Researcher: What is the target, and where does the binder sit?

Modeller: It is bacterioferritin, an iron-storage protein, from Gammaproteobacteria. The site spans its N-terminal tail, a helix face and a short strand with the following loop. The structures and binding effects here are a prediction model's presumably sensible guesses, not measurements.

Researcher: The target sequence is: MFFANADPRVLGYLGRALSLEFSAVQQYTTQARLAASWGLAAASERLQAEATEENEHVSRIIGRMLALGVAPNASQLRPVRLGRSLHELLLRDRELELALVQLYGDATRHCARMGDHDNRMFFETLLEEERAHGAELARWIEELEAASAQVVAPERAGGRR

The starting binder, our first template, is: MSELEKRIAFIEKVKRELVEGLELSDSQVTSELKIADDGKELTININITNGSRVKITATFNDDGTVDVLVEFGLKDEEGYEYSFTLRKKV

This is the structural model for those sequences.
């Protein structure tokens, strides 16, 4: 069989995952620089840390593809999503994180159905990591929303945090 | 069997395995084979009823290997979302 080392659907999930993860790296890196330009040093640092974690996912996906006997060739990047505030940036990030969770969930279920437990464990680990990222992001969004809602005489932040 | 006929059989086998692995039926796909003038590059374009497309390009090298490029995307959009390659001895 031409695809003896991995079924084509697993290869498709890896390829799509690589595209989304590269897109996430670009988006978080761009947002980190933008937040810095707004004087939001702490937010910039958190966004850059996310870019670094997604780039670690990139490395793991590429390593898996090579172990399965294929090399990535090209990945299309999705448009970077920006906004005029940290809150708007994080809402765009939530959309991307949900796409990653859905993809890794689908890949995990496919591998389980096929009895491909090595690839199932690979995708399941990434799924759990992206769920944790999504939970952290949700808490950050809630903190921003709570801060803006908690005003009788609003205190102006010394930066857009 | 001629060298070209062997090459056509090779890329058609790759297509069949891909379609089967993607769990697609014959009614869900249409495909077109194209052959470069020198017979060393064969391409199958696959259109899927859900709006996806897949392109398989087999490039046969003088050293007896073949490079297979698989590209995934959406029908009627510029470019492909992702792609990967394999090299095999033929």
């Amino acid at each position: 069989m031409f695809f003896a080392n991995a079924d084509p659907r697993v290869l498709g999930y890896l390829g799509r995952a690589l595209s989304l993860e590269f897109s996430a790296v670009q988006q978080y890196t761009t947002q980190a620089r933008l937040a810095a330009s707004w004087g939001l040093a702490a937010a910039s640092e958190r966004l850059q840390a996310e870019a670094t974690e997604e780039n670690e996912h990139v490395s793991r996906i590429i390593g898996r593809m090579l172990a399965l006997g294929v090399a990535p060739n090209a990945s299309q990047l999705r448009p970077v999503r920006l906004g005029r505030s940290l809150h708007e940036l994080l809402l765009r990030d939530r959309e991307l994180e949900l796409a990653l969770v859905q993809l890794y969930g689908d890949a995990t279920r496919h591998c389980a159905r096929m009895g491909d437990h090595d690839n199932r464990m690979f995708f399941e680990t990434l799924l759990e990591e992206e769920r944790a990222h999504g939970a952290e992001l949700a808490r950050w969004i809630e903190e921003l929303e709570a801060a803006s809602a908690q005003v009788v005489a609003p205190e102006r932040a010394g930066g857009r945090r | 069997m001629s060298e070209l006929e062997k090459r056509i059989a090779f890329i058609e086998k790759v297509k069949r395995e891909l379609v089967e692995g993607l769990e697609l039926s014959d009614s869900q796909v249409t495909s077109e084979l194209k052959i470069a003038d020198d017979g060393k590059e064969l391409t199958i374009n696959i259109n899927i009823t859900n709006g996806s497309r897949v392109k398989i390009t087999a490039t046969f090298n003088d050293d007896g290997t073949v490079d297979v490029l698989v590209e995934f995307g959406l029908k009627d959009e510029e470019g492909y979302e992702y792609s990967f390659t394999l090299r095999k001895k033929v």

What does E17A+E81P do?

Modeller: E17, in the binder's first helix, touches target M1, F2 and F3, hydrogen-bonding to the tail's backbone. E81, in its fifth strand, forms a salt bridge with target R16 and pairs backbones with Q76. The variant ranks far lower, with no reliable placement. Alanine cannot make those side-chain bonds and proline lacks a backbone NH, so either could be responsible.

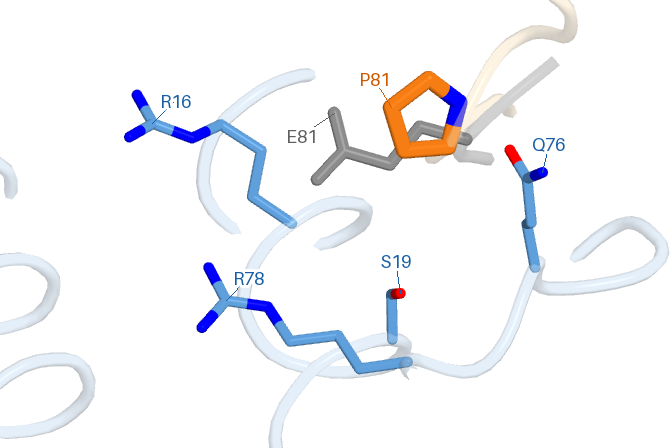
E81P near target R16, Q76 and R78, with the old side chain gray, the new one orange and target residues blue. Throughout, dashed lines are the polar contacts of just the one model drawn; only those that persist from model to model count as bonds in the text.

Researcher: And L22V+L86F?

Modeller: Helix residue L22 rests against target P8 and R9; fifth-strand L86 meets target F2 and V70. Predicted affinity falls sharply. F86 adds target F3, but V22 only grazes target R9, and binder E23 loses its salt bridges to target R9 and R113. Valine may be too short, though its effect isn't isolated.

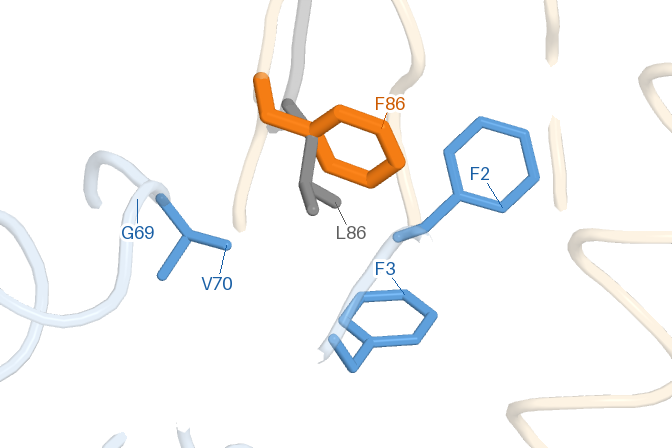
L86F beside target F2, F3 and V70.

Researcher: What about V70I+L86F?

Modeller: The binder's own V70, in its fourth strand, has no stable target contact, while L86 touches target F2 and V70. This pair ranks higher and becomes the template. I70 reaches target F3, F86 keeps leucine's partners, and binder K13 meets target F2. Larger hydrophobic side chains probably fit the tail's rings better, which points to L22V as the previous round's problem.

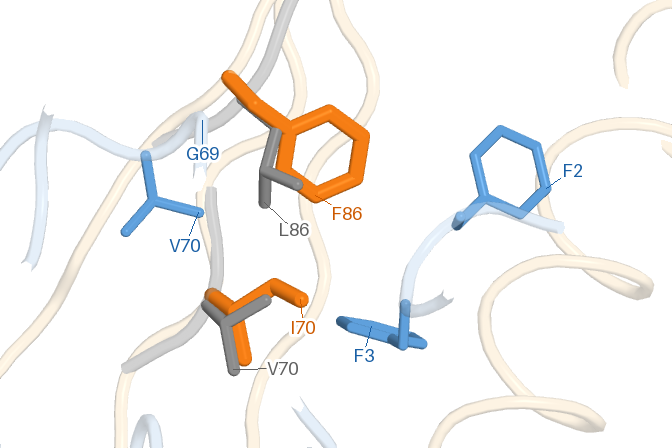
V70I+L86F beside target F2, F3 and V70.

Researcher: How does V29I+S83A fare?

Modeller: V29, in the first strand, makes no lasting target contact. Fifth-strand S83 hydrogen-bonds to target N73 and A74 through both backbone and side chain. Predicted affinity decreases. I29 stays uninvolved and A83 merely touches target N73, so the lost bonds are the likely cause.

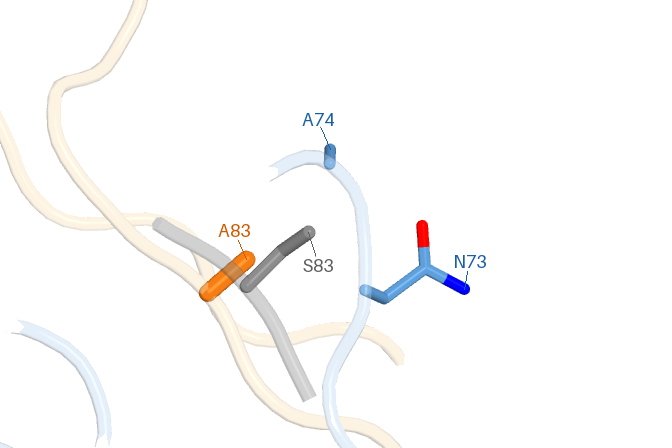
S83A beside target N73 and A74.

Researcher: And E32K+S83A?

Modeller: First-strand E32 also lacks a regular partner, while S83 holds target N73 and A74. This ranks lower too. K32 gains no contact, and A83 again loses the hydrogen bonds. Two similar results with different companions implicate S83A.

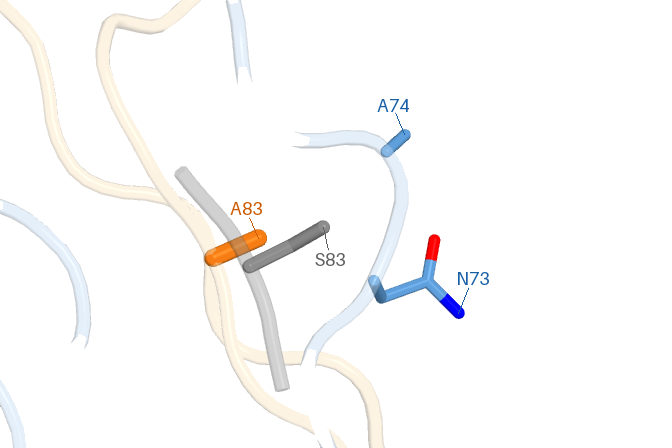
S83A with target N73 and A74.

Researcher: What happens with L18F+F86Y?

Modeller: Helix residue L18 lies against target F3 and P8, and F86 against target F2 and V70. The pair is expected to hurt badly. F18 keeps only P8 and Y86 only V70, while binder F10, K13 and V14 all lose target F2. The added bulk or hydroxyl may displace the tail.

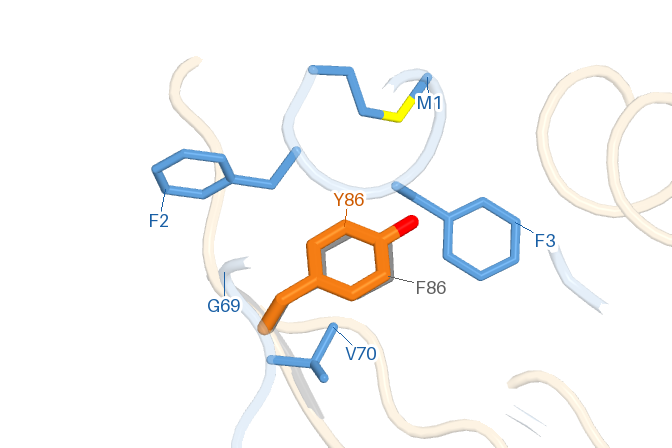
F86Y near target F2, F3 and V70.

Researcher: And E17Q+L22F?

Modeller: E17 contacts the target's first three residues and bonds to F2's backbone; L22 touches target P8 and R9. Predicted affinity falls steeply. Q17 bonds to target M1 instead, and binder F10 and V14 lose target F2. F22 keeps leucine's partners, so an altered hold on the tail seems the likelier cause.

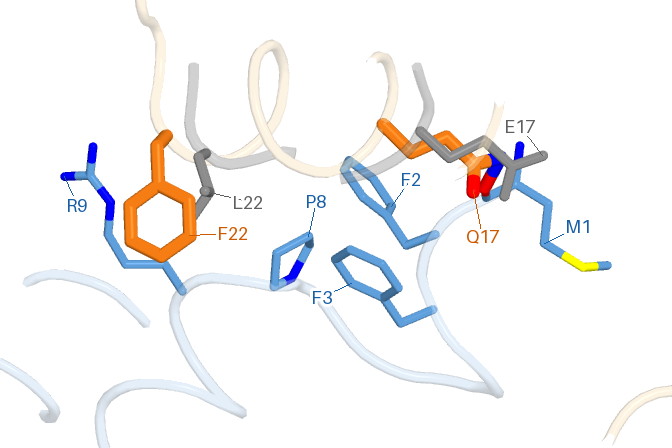
E17Q+L22F with target M1, F2, F3, P8 and R9.

Researcher: What does Y82S+S83D give?

Modeller: Fifth-strand Y82 covers G12, G15 and R16 on the target helix and bonds to G12's backbone; S83 bonds to target N73 and A74. Predicted affinity rises, and both mutations enter the template. S82 hydrogen-bonds to the backbone of target G12 and R16, and D83 to that of N73 and A74. These polar contacts may explain the gain, but neither mutation can be credited alone.

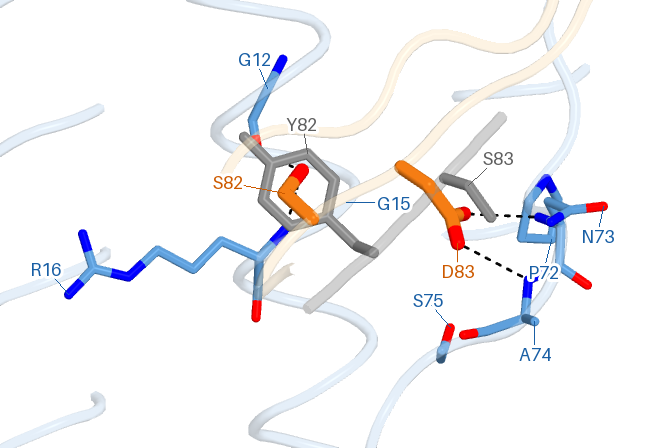
Y82S+S83D with target G12, R16, N73 and A74.

Researcher: And E17P+L22A?

Modeller: E17 holds the target's tail, and L22 its P8 and R9. The design ranks much lower. It docks differently, with P17 on target S59 and A22 on target G63. Proline probably disturbs the helix, while alanine offers less hydrophobic surface.

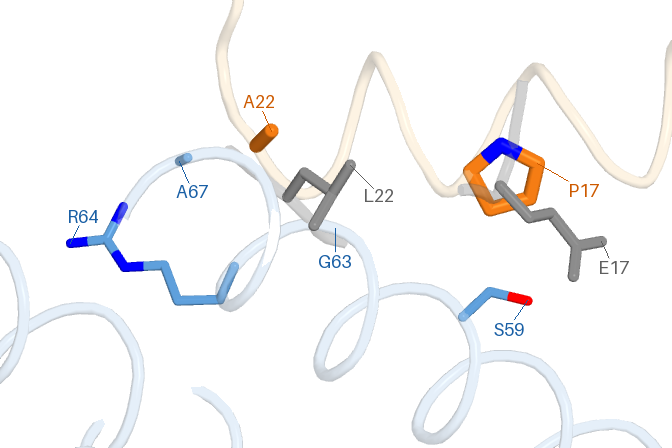
E17P+L22A near target S59 and G63, with the old binder overlaid on the new pose.

Researcher: What about D83S+F86L?

Modeller: D83 bonds to target N73 and A74, and F86 touches target F2 and V70. Restoring the starting residues is expected to hurt greatly. S83 pairs backbones again and L86 keeps the same partners, but binder S82 loses both bonds to the target helix. The contacts hardly explain so large a drop; neighbouring positions may depend on each other.

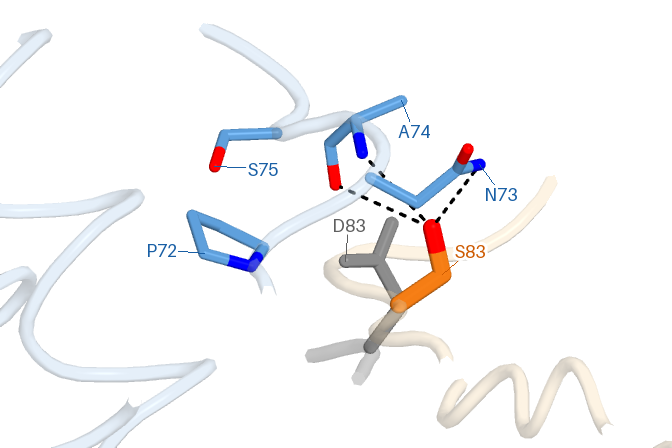
D83S beside target N73, A74 and S75.

Researcher: And L18S+F84L?

Modeller: L18 touches target F3 and P8, while fifth-strand F84 sits against target F3, L11 and V70. Predicted affinity decreases drastically, and no dependable pose emerges. Shrinking both side chains plausibly leaves this hydrophobic patch poorly covered.

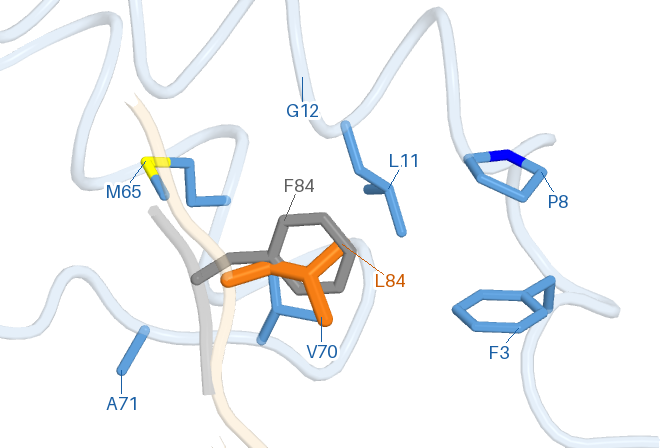
F84L near target F3, L11 and V70, with the variant overlaid on the earlier pose.

Researcher: How about K13L+L18K?

Modeller: Helix residue K13 leans on target F2, and L18 on target F3 and P8. This ranks far lower. The binder shifts, L13 has no stable partner, and K18 bonds to target F3's backbone but loses P8. A charge probably suits that nonpolar spot poorly.

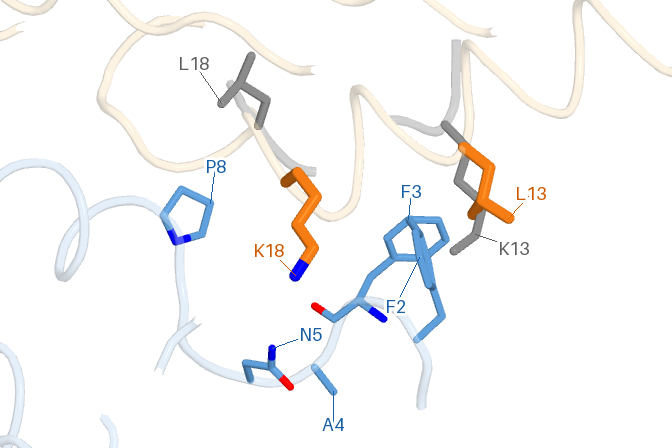
K13L+L18K near target F2, F3 and P8, with the old binder overlaid on the new pose.

Researcher: And S82N+D83L?

Modeller: S82 bonds to the target backbone at G12 and R16, and D83 at N73 and A74. Predicted affinity falls a long way, leaving the placement uncertain. Leucine's side chain cannot hydrogen-bond, which may be the trouble, though asparagine could also contribute.

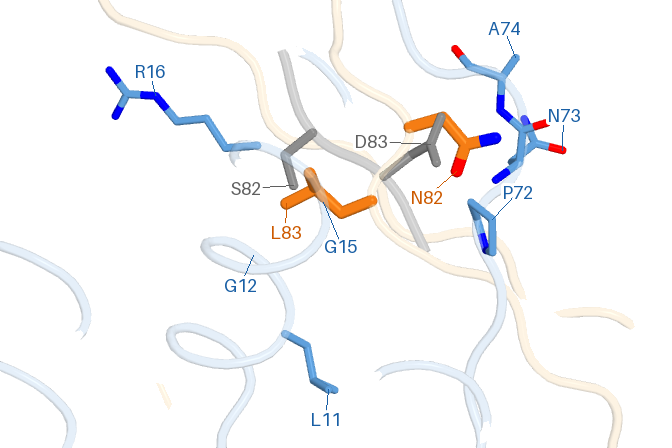
S82N+D83L near target G12, R16, N73 and A74, with the variant overlaid on the earlier pose.

Researcher: What does E17F+L22Q do?

Modeller: E17 bonds to target F2's backbone, and L22 contacts target P8 and R9. The pair is expected to hurt severely, and no convincing complex results. It likely mismatches both spots, putting a ring where a hydrogen-bond acceptor sits and an amide where leucine packs.

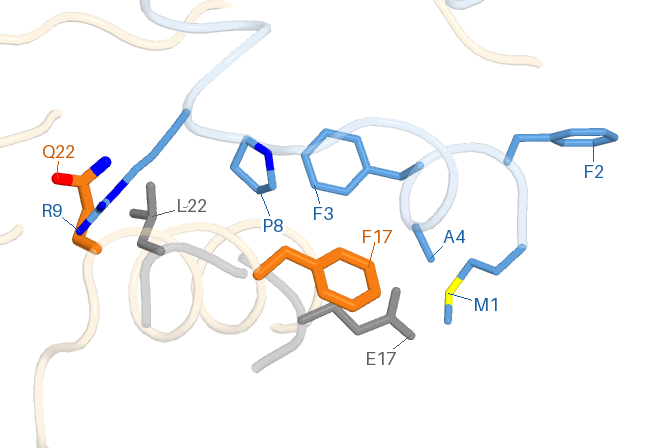
E17F+L22Q with target F2, F3, P8 and R9.

Researcher: And G73V+S82Y?

Modeller: Binder G73, in the fourth strand, has no consistent target contact; S82 meets target G12, G15 and R16. Predicted affinity increases, making this the template. The pose shifts, and Y82 lies across those three residues without serine's hydrogen bonds. Binder E23 regains target R9, and I70 regains target F3. The glycines may leave room for a flat ring. V73 has no stable target contact, so any contribution from it is presumably indirect.

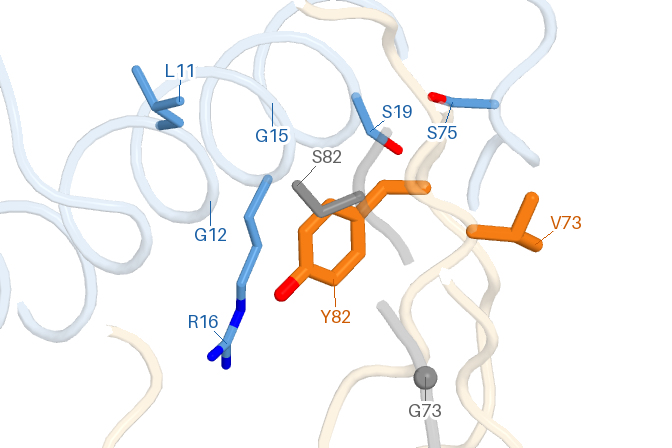
G73V+S82Y with target G12, G15 and R16.

Researcher: Which design comes out best?

Modeller: That one, carrying V70I+G73V+S83D+L86F, which ranks far higher than the start and has a confidently predicted interface: MSELEKRIAFIEKVKRELVEGLELSDSQVTSELKIADDGKELTININITNGSRVKITATFNDDGTVDVLIEFVLKDEEGYEYDFTFRKKV

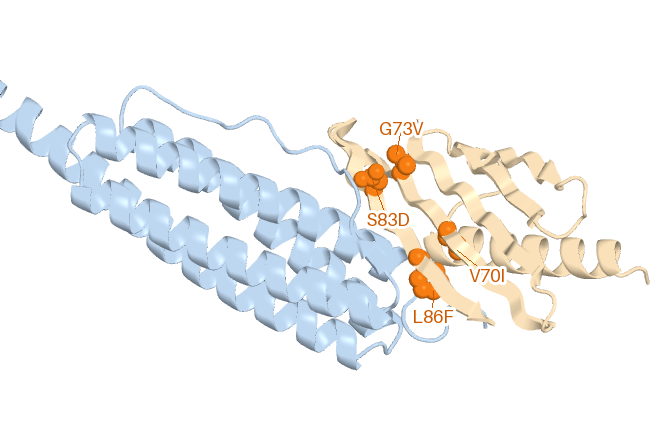
The final complex, with the target pale blue, the binder pale orange and side chains that differ from the start as orange spheres.

Researcher: So what does this target want from a binder?

Modeller: Mutations come in pairs here, so single-position preferences are inferences. The predictions favor hydrophobic binder residues L18, I70, F84 and F86 around target F2, F3 and L11, with L22 on target P8 and R9. They favor acidic E17 at the tail's backbone and E23 opposite target R9 and R113. The fifth strand pairs with the target backbone between G69 and Q76, preferably with a small hydrogen-bonding residue such as aspartate at binder position 83. Position 82 accommodates tyrosine or serine, depending on its companions.

The predictions argue against replacing E17 or L22, putting proline in the contacting helix or strand, and making position 83 nonpolar. They also disfavor a polar or bulkier residue at 18, a smaller one at 84, and tyrosine at 86.